# Minibinder design against a pyruvate dehydrogenase acetyltransferase

The target was the dihydrolipoyllysine-residue acetyltransferase of the pyruvate dehydrogenase complex from Pseudomonadota, the component that transfers acetyl groups to coenzyme A.

Target sequence: MHIAPPKVRDYDYALFGDVEHVPLTRVRQVVGERVTASWMTVPHVAQFDEVDLGAVEAERERLRPEAAAAGVSLSVLPFVMKACAHALHAFPDFNASLDASGSTLIRKKYCHIAFAADTPIGLLAPVIRNVDTLSPMQIAIEIDSLAKRARSCTLSPADMEGACFTVSNLGALGGTGFIPIINAPEVGILGVARAARRVVEEDGKFVSRTVLPLSLVYDHRVIDGAVGGRFLAAVREHLCPPAQPPKPA

Starting 71-residue binder: MDVDKEEKRRYLEYFLETGDEDALADWAVEQFEKSGMQSLLPYPMNLGEGWAAQLVRNDDGSVTVDIVKIQ

Computed backbone of the complex, before any changes:
Amino acid sequence: MHIAPPKVRDYDYALFGDVEHVPLTRVRQVVGERVTASWMTVPHVAQFDEVDLGAVEAERERLRPEAAAAGVSLSVLPFVMKACAHALHAFPDFNASLDASGSTLIRKKYCHIAFAADTPIGLLAPVIRNVDTLSPMQIAIEIDSLAKRARSCTLSPADMEGACFTVSNLGALGGTGFIPIINAPEVGILGVARAARRVVEEDGKFVSRTVLPLSLVYDHRVIDGAVGGRFLAAVREHLCPPAQPPKPA
Amino acid sequence: MDVDKEEKRRYLEYFLETGDEDALADWAVEQFEKSGMQSLLPYPMNLGEGWAAQLVRNDDGSVTVDIVKIQ
Repeated sequence: MHIAPPKVRDYDYALFGDVEHVPLTRVRQVVGERVTASWMTVPHVAQFDEVDLGAVEAERERLRPEAAAAGVSLSVLPFVMKACAHALHAFPDFNASLDASGSTLIRKKYCHIAFAADTPIGLLAPVIRNVDTLSPMQIAIEIDSLAKRARSCTLSPADMEGACFTVSNLGALGGTGFIPIINAPEVGILGVARAARRVVEEDGKFVSRTVLPLSLVYDHRVIDGAVGGRFLAAVREHLCPPAQPPKPA
Repeated sequence: MDVDKEEKRRYLEYFLETGDEDALADWAVEQFEKSGMQSLLPYPMNLGEGWAAQLVRNDDGSVTVDIVKIQ
């Protein structure tokens, strides 16, 4: 099947008021064609969840002296990436790509995860290799190093290749949720929106919880809704494990 | 990306002196090709003096480049 971008008729906007013609750079035009192709050829399904950040916040506080000693900020992103690594191991079709023919699923036996980095020249997606082997603190150190190099345009080609999965963390800019476009030929992407306070009812009382909105987007040719739901549940459970019973005396 | 620093400086200086980006852009594409990078995502190569080459591989295997100010 051959899919071309939709055509838009030429329209004389100057009839309605003053206009400015701003040429897109050639690279922006290529990127536009690529995201259009992904959207049109990869059937995107989005599933949404919210994660109670209590456990992550407690762990961030426990690690705060170590993060300070390393000179890095310890955000929620390292914990989300680690949770994704766990889920990718449990659901290997998420850690895969279709071959060019669409007839073979190539499951990757490595776990490299890209994260979104905002830079003066656009959004980049540097790659942390072997996330499944790293602690959240080690991931935080890698994020800091890669993000700095992304902003200064000093990433190597190796820093930009080999991702199995992408985490798009927009932080404060993510609103209450968003649907990221899959970076073909990856089959999944996790959007991380703005953490927010929620008032919930527990035992007849209203309490405040900090929650992280997540959106999982996946290629429906590879991943069905049940697998997508289980993947997202595994991410949530890794970030917010069930309460443990008290230890015996 | 590992590139010859003196070569980079010479191509950048010519661009800064003349405003003609063609030789610098061609050089940047050549370095991108030598790197073996296969990703279809855009890659920014630092050129120095607040400039970058932003490169992307097209579907047909050719490379598109813009010389941009990163300020």

On one side of the target's site, a helix presented V27, V30 and V31 between the positively charged R26 and R34. I121 and L124 lay in the middle, and the stretch from S152 to E161 offered backbone groups and further nonpolar surface.

All structures and binding effects here were computed, and none was measured. Each mutant was compared with the parent sequence, the best design up to that point. Changed residues are always the binder's.

## S35N/M45L

Helical S35 rested against target P157, while M45 only grazed target C153. Predicted affinity was much lower, and no reliable binding mode emerged. The larger asparagine may have crowded the proline, but the changes were not separated.

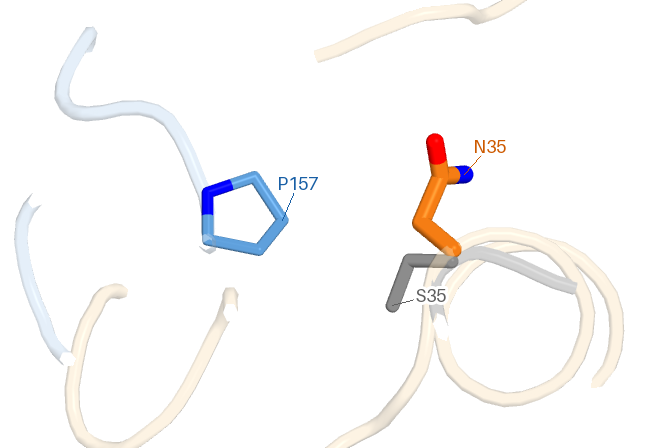
S35N near target P157, overlaid on the parent's pose, with the old side chain gray, the new one orange and target residues blue. Here and below, any dashes link polar atoms that lie close in one sampled model; some don't hold up in repeat predictions, and the text doesn't count them.

## M45I/A52E

M45 and A52, on neighbouring strands, both brushed target C153. The mutant had far lower predicted affinity and could not be placed with confidence. A carboxylate beside this nonpolar patch may have been costly to bury.

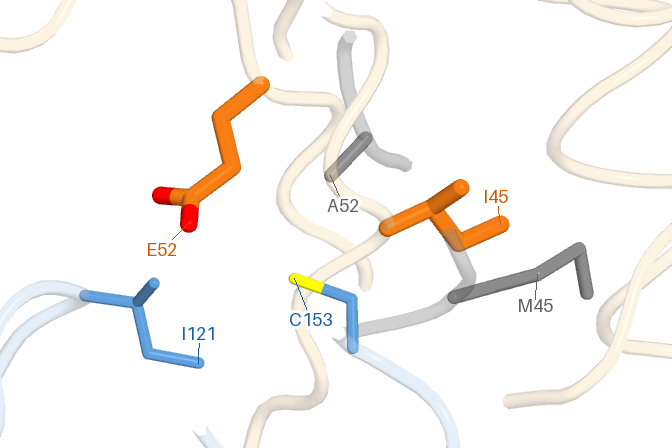
A52E and M45I with target I121 and C153.

## L41F/N46H/K69E

L41 had no stable contact, and K69 skimmed target I121. N46 hydrogen-bonded to the backbones of target S152 and C153. Predicted affinity fell sharply, leaving no dependable pose. Histidine may have fitted poorly where the compact amide met the target's backbone.

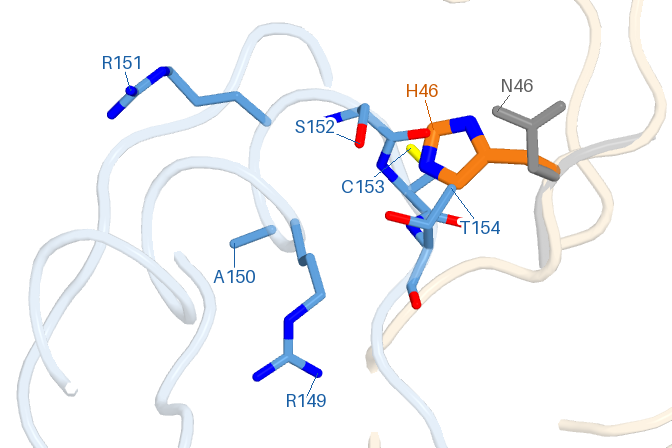
N46H overlaid on the parent's pose, beside target R149 through T154.

## Y43F/D59E/K69I

Y43 hydrogen-bonded to the backbone of target L155 and lay against S156, P157 and M160. D59 formed a salt bridge with target R34, and K69 was peripheral. Affinity was predicted to be much lower, with the placement uncertain. Phenylalanine kept a bulky ring without its hydrogen-bonding hydroxyl, and glutamate lengthened the salt-bridge partner; either could have mattered.

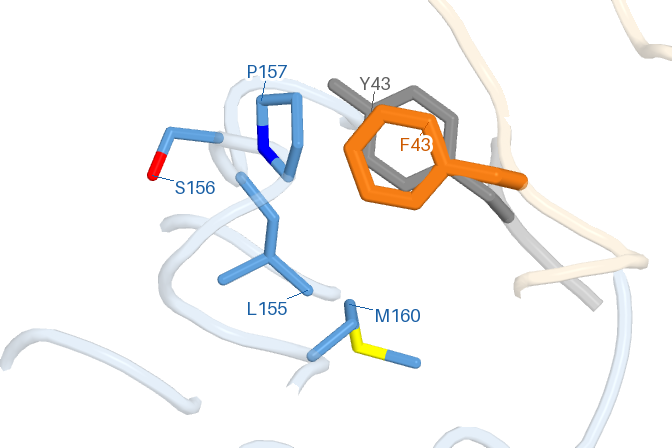
Y43F with target L155, S156, P157 and M160.

## E21R/Q54L

E21 formed a salt bridge with target R26, and Q54 leaned on target V27. Predicted affinity was essentially unchanged, so the starting sequence remained the parent. R21 found no steady partner, while L54 still met V27. The salt bridge may have been worth little, or leucine's nonpolar contact may have offset its loss.

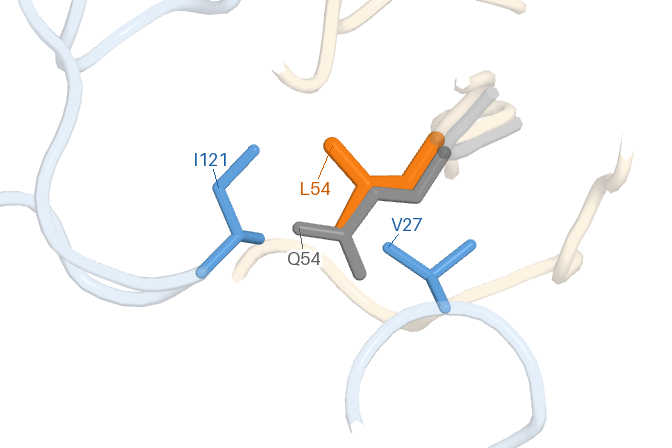
Q54L with target V27 and I121.

## L41Q/Y43L/M45L

Loop residue L41 lacked a steady partner, Y43 covered target L155 to P157 and M160, and M45 grazed target C153. Predicted affinity was higher, and this mutant became the parent sequence.

Q41 packed against target A125 and M160 and hydrogen-bonded to both backbones, which a leucine side chain cannot do. L43 gave up the tyrosine's hydrogen bond but kept contact with target L155 and P157, while L45 stayed marginal. Binder S39 also gained a bond to the backbone of target M160. The new polar anchoring plausibly drove the gain, although no change was isolated. Tolerance of M45L here cast suspicion on S35N in the first mutant.

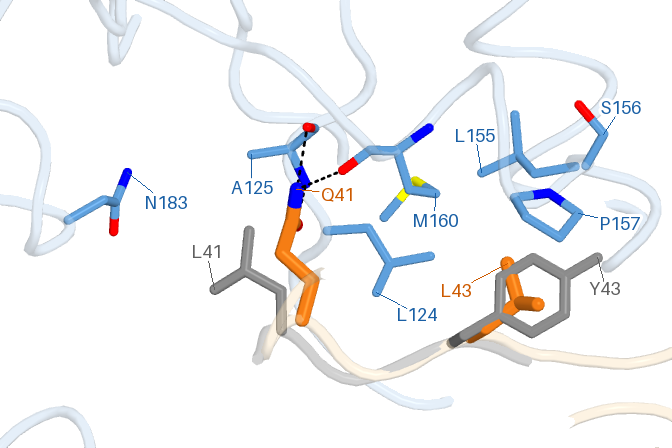
Y43L and L41Q with target residues including A125, L155, P157 and M160.

## A52M/I70V

A52 and I70 both sat against target C153. Together, the changes gave much lower predicted affinity. M52 reached target I121 as well as C153, while V70 left C153 for P120. Methionine's extra reach brought no net benefit, perhaps because the space suited a small residue.

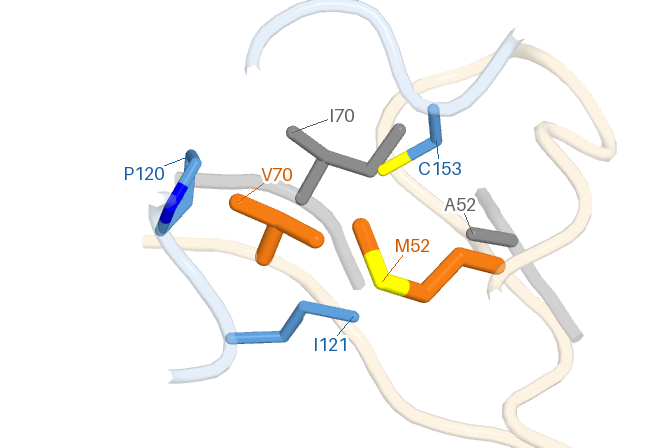
I70V and A52M with target P120, I121 and C153.

## L40V/Q41N/V56W

L40 lay against target R34, Q41 bonded to the backbones of target A125 and M160, and V56 touched target V27 and V30. Predicted affinity was far below the parent's. V40 kept its backbone bond to R34 but lost the packing, and N41 lost its hydrogen bonds, probably being too short. W56 contacted V30, V31 and R34 but no longer V27.

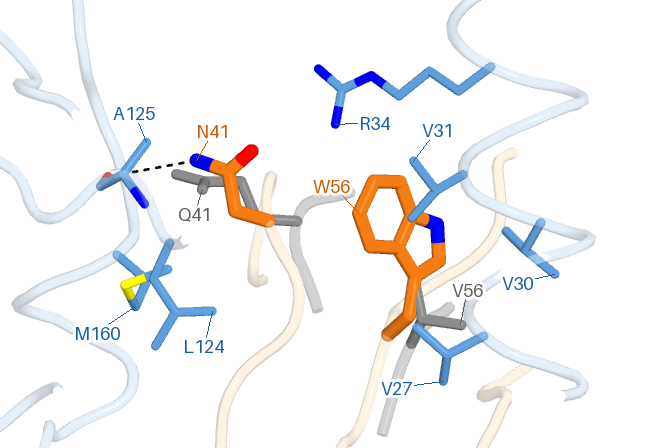
V56W and Q41N with target residues including V27, V30, R34, A125 and M160.

## R57M/D66P

The backbone of R57 hydrogen-bonded to target R34. D66 formed a salt bridge with target R26 and hydrogen-bonded to T25 and the backbones of R26 and V27. A steep drop in predicted affinity followed, with no trustworthy pose. Proline could replace neither the charge nor the side-chain bonds, and may have distorted the strand.

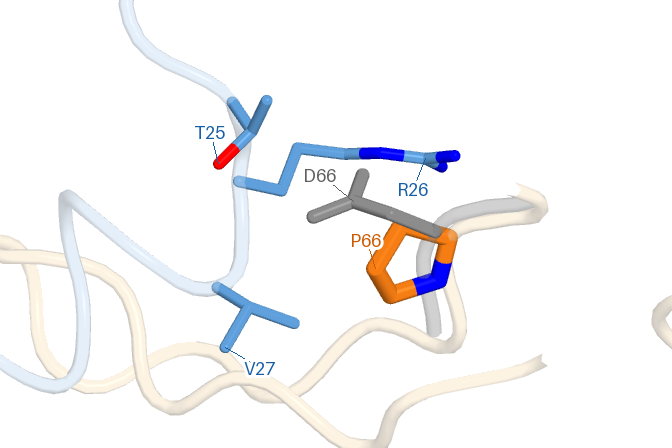
D66P overlaid on the parent's pose, with target T25, R26 and V27.

## M37S/D66E

M37 packed against target P157, M160 and E161, while D66 held the start of the target helix. Predicted affinity was much lower, and the binding mode was unresolved. Serine offered less nonpolar surface, and glutamate, despite keeping the charge, may have overshot the backbone groups that aspartate reached.

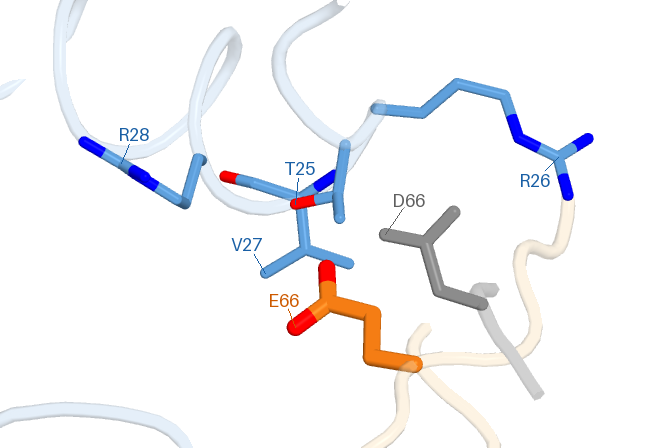
D66E overlaid on the parent's pose, with target T25 through R28.

## P42L/Q54W

P42 touched target V27, V31 and L124, and Q54 touched target V27 and I121. This pair lowered predicted affinity. W54 kept the same partners, but L42 retained only L124. Binder S39 and Q41 lost their bonds to target M160 and A125, respectively, suggesting that proline's rigidity had helped shape the loop.

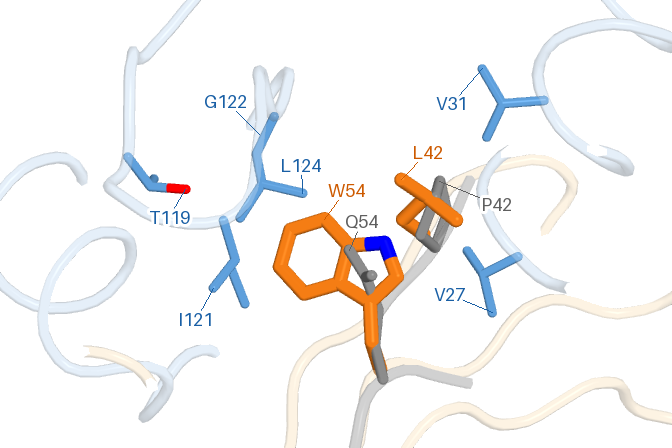
P42L and Q54W with target residues including V27, V31, I121 and L124.

## E21K/L40A/R57A

E21 paired with target R26, while L40 and R57 made backbone hydrogen bonds to target R34. Predicted affinity came out far lower, without a credible pose. Alanine can still make backbone bonds, so lost packing or weaker structural support may have been responsible, alongside the charge reversal.

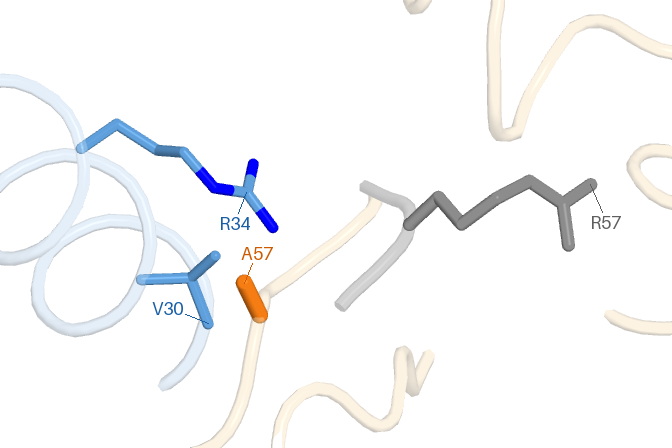
R57A overlaid on the parent's pose, with target V30 and R34.

## Q41A/R57Y/D59Q

Q41 anchored the loop to target A125 and M160. R57 and D59 engaged target R34 through a backbone bond and a salt bridge, respectively. The mutant's predicted affinity was much lower and its position uncertain. Removing both the amide at 41 and the charge at 59 probably weakened separate anchors at once.

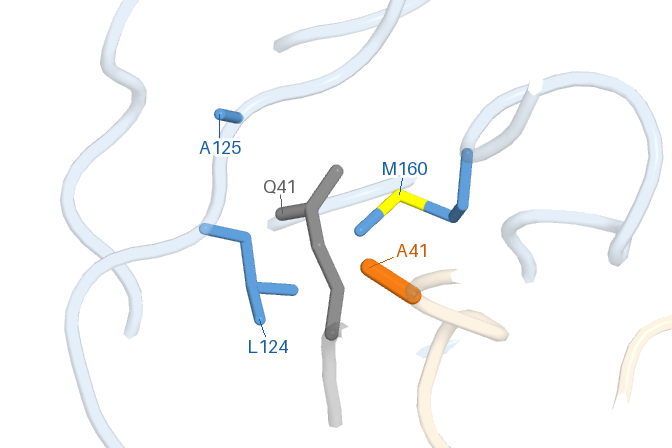
Q41A overlaid on the parent's pose, with target L124, A125 and M160.

## E21R/Q54W

E21 was salt-bridged to target R26, and Q54 lay against target V27 and I121. Predicted affinity stayed about level, and the parent was retained. R21 put a like charge near R26, while W54 spread across target T119, I121, L124 and C153. Broader packing may have balanced the repulsion. The result also pointed to P42L as the likelier liability in P42L/Q54W.

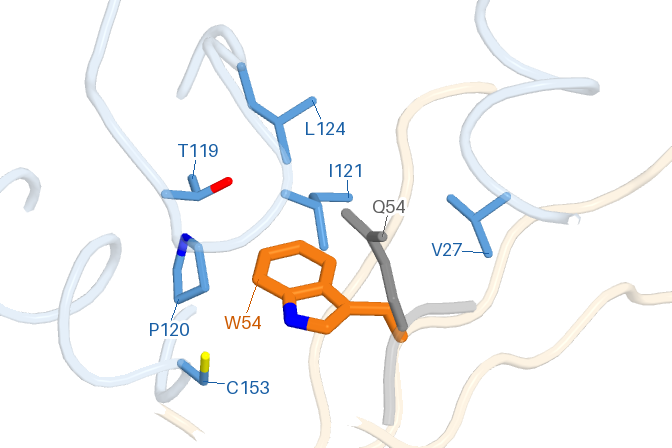
Q54W with target residues including T119, I121, L124 and C153.

## L40Y/P44V/D66L

L40 contacted target R34, P44 sat on target I121, L124 and C153, and D66 bonded to target T25, R26 and V27. Predicted affinity was sharply lower. Y40 preserved the R34 contacts, but V44 lost L124, and L66 merely touched T25. Loss of the aspartate's polar network was the most evident explanation.

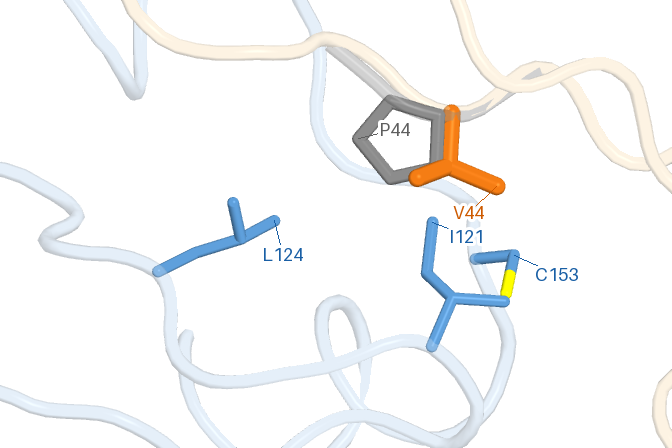
P44V with target I121, L124 and C153.

## M37P/D66E

M37 rested on target P157, M160 and E161, and D66 gripped target T25 to V27. The changes left predicted affinity far lower, with no convincing pose. As in M37S/D66E, losing methionine and lengthening the acid could not be told apart.

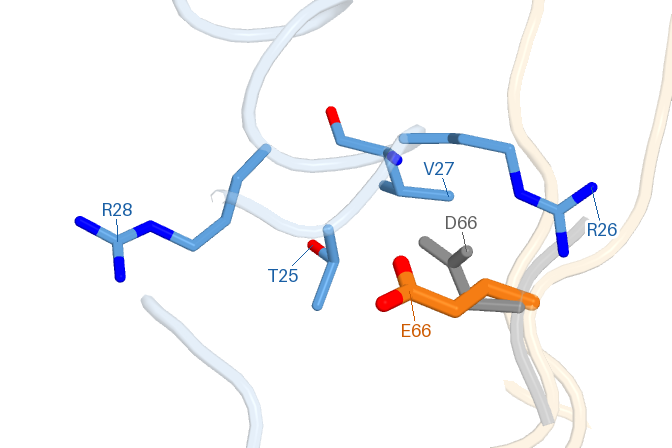
D66E overlaid on the parent's pose, beside target T25, R26, V27 and R28.

## Q38L/L40F

Q38 and L40 made backbone hydrogen bonds to target E161 and R34, respectively, and L40 also packed against R34. Much lower affinity was predicted, and no pose was reliable. The contacts did not explain this, since both new residues could in principle keep those bonds.

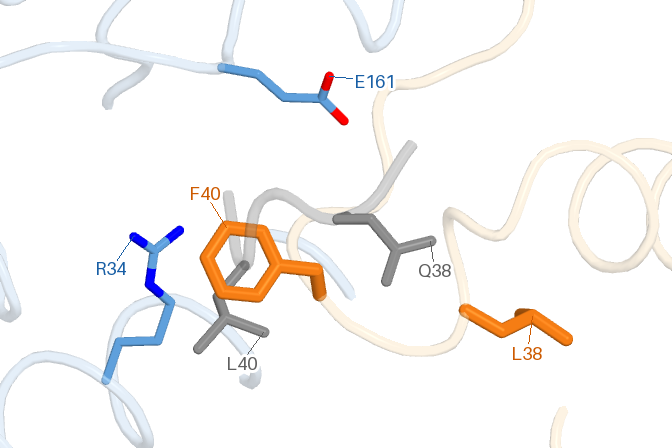
L40F and Q38L with target R34 and E161.

## Q38R/Q54F

Q38 bonded through its backbone to target E161, while Q54 touched target V27 and I121. The mutant had higher predicted affinity, and both changes were kept.

F54 packed against target I121 and C153, a nonpolar surface suited to an aromatic ring. R38 kept the backbone bond, and its charge may have complemented E161, although no salt bridge appeared. Neither change was tested alone.

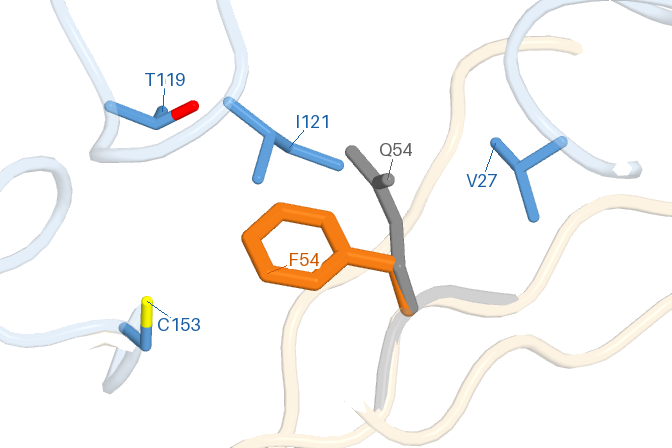
Q54F with target V27, T119, I121 and C153.

## Q38R/L41Q/Y43L/M45L/Q54F

This combination was the best overall, with a confidently modelled interface and much higher predicted affinity than the starting design.

Final sequence: MDVDKEEKRRYLEYFLETGDEDALADWAVEQFEKSGMRSLQPLPLNLGEGWAAFLVRNDDGSVTVDIVKIQ

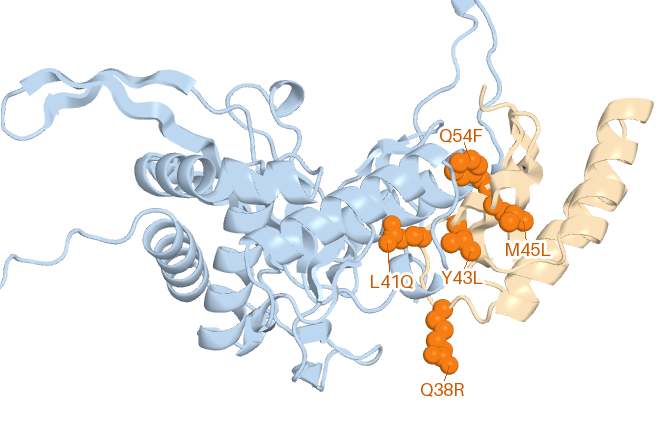
The final complex, with the target pale blue, the binder pale orange and side chains changed from the start as orange spheres.

## What the target wants

The predictions favored polar anchors around a nonpolar centre, though every mutant combined changes, so individual preferences remain inferences. The binder's anchors were aspartate at 66 for target T25 to V27, glutamine at 41 for the A125 and M160 backbones, asparagine at 46 for S152 and C153, and aspartate at 59 for R34. The salt bridge from binder E21 seemed more expendable.

For packing, the predictions favored prolines at binder positions 42 and 44, methionine at 37, leucines at 40 and 43, and compact A52 and V56. Position 54 accepted large nonpolar side chains, with phenylalanine, paired with R38, faring best.

The changes to avoid were shortening Q41, enlarging A52 or V56, and replacing P42, L40, R57 or D66. Even mutants with the conservative Q41N or D66E had much lower predicted affinity, suggesting that reach matters here as well as chemical type.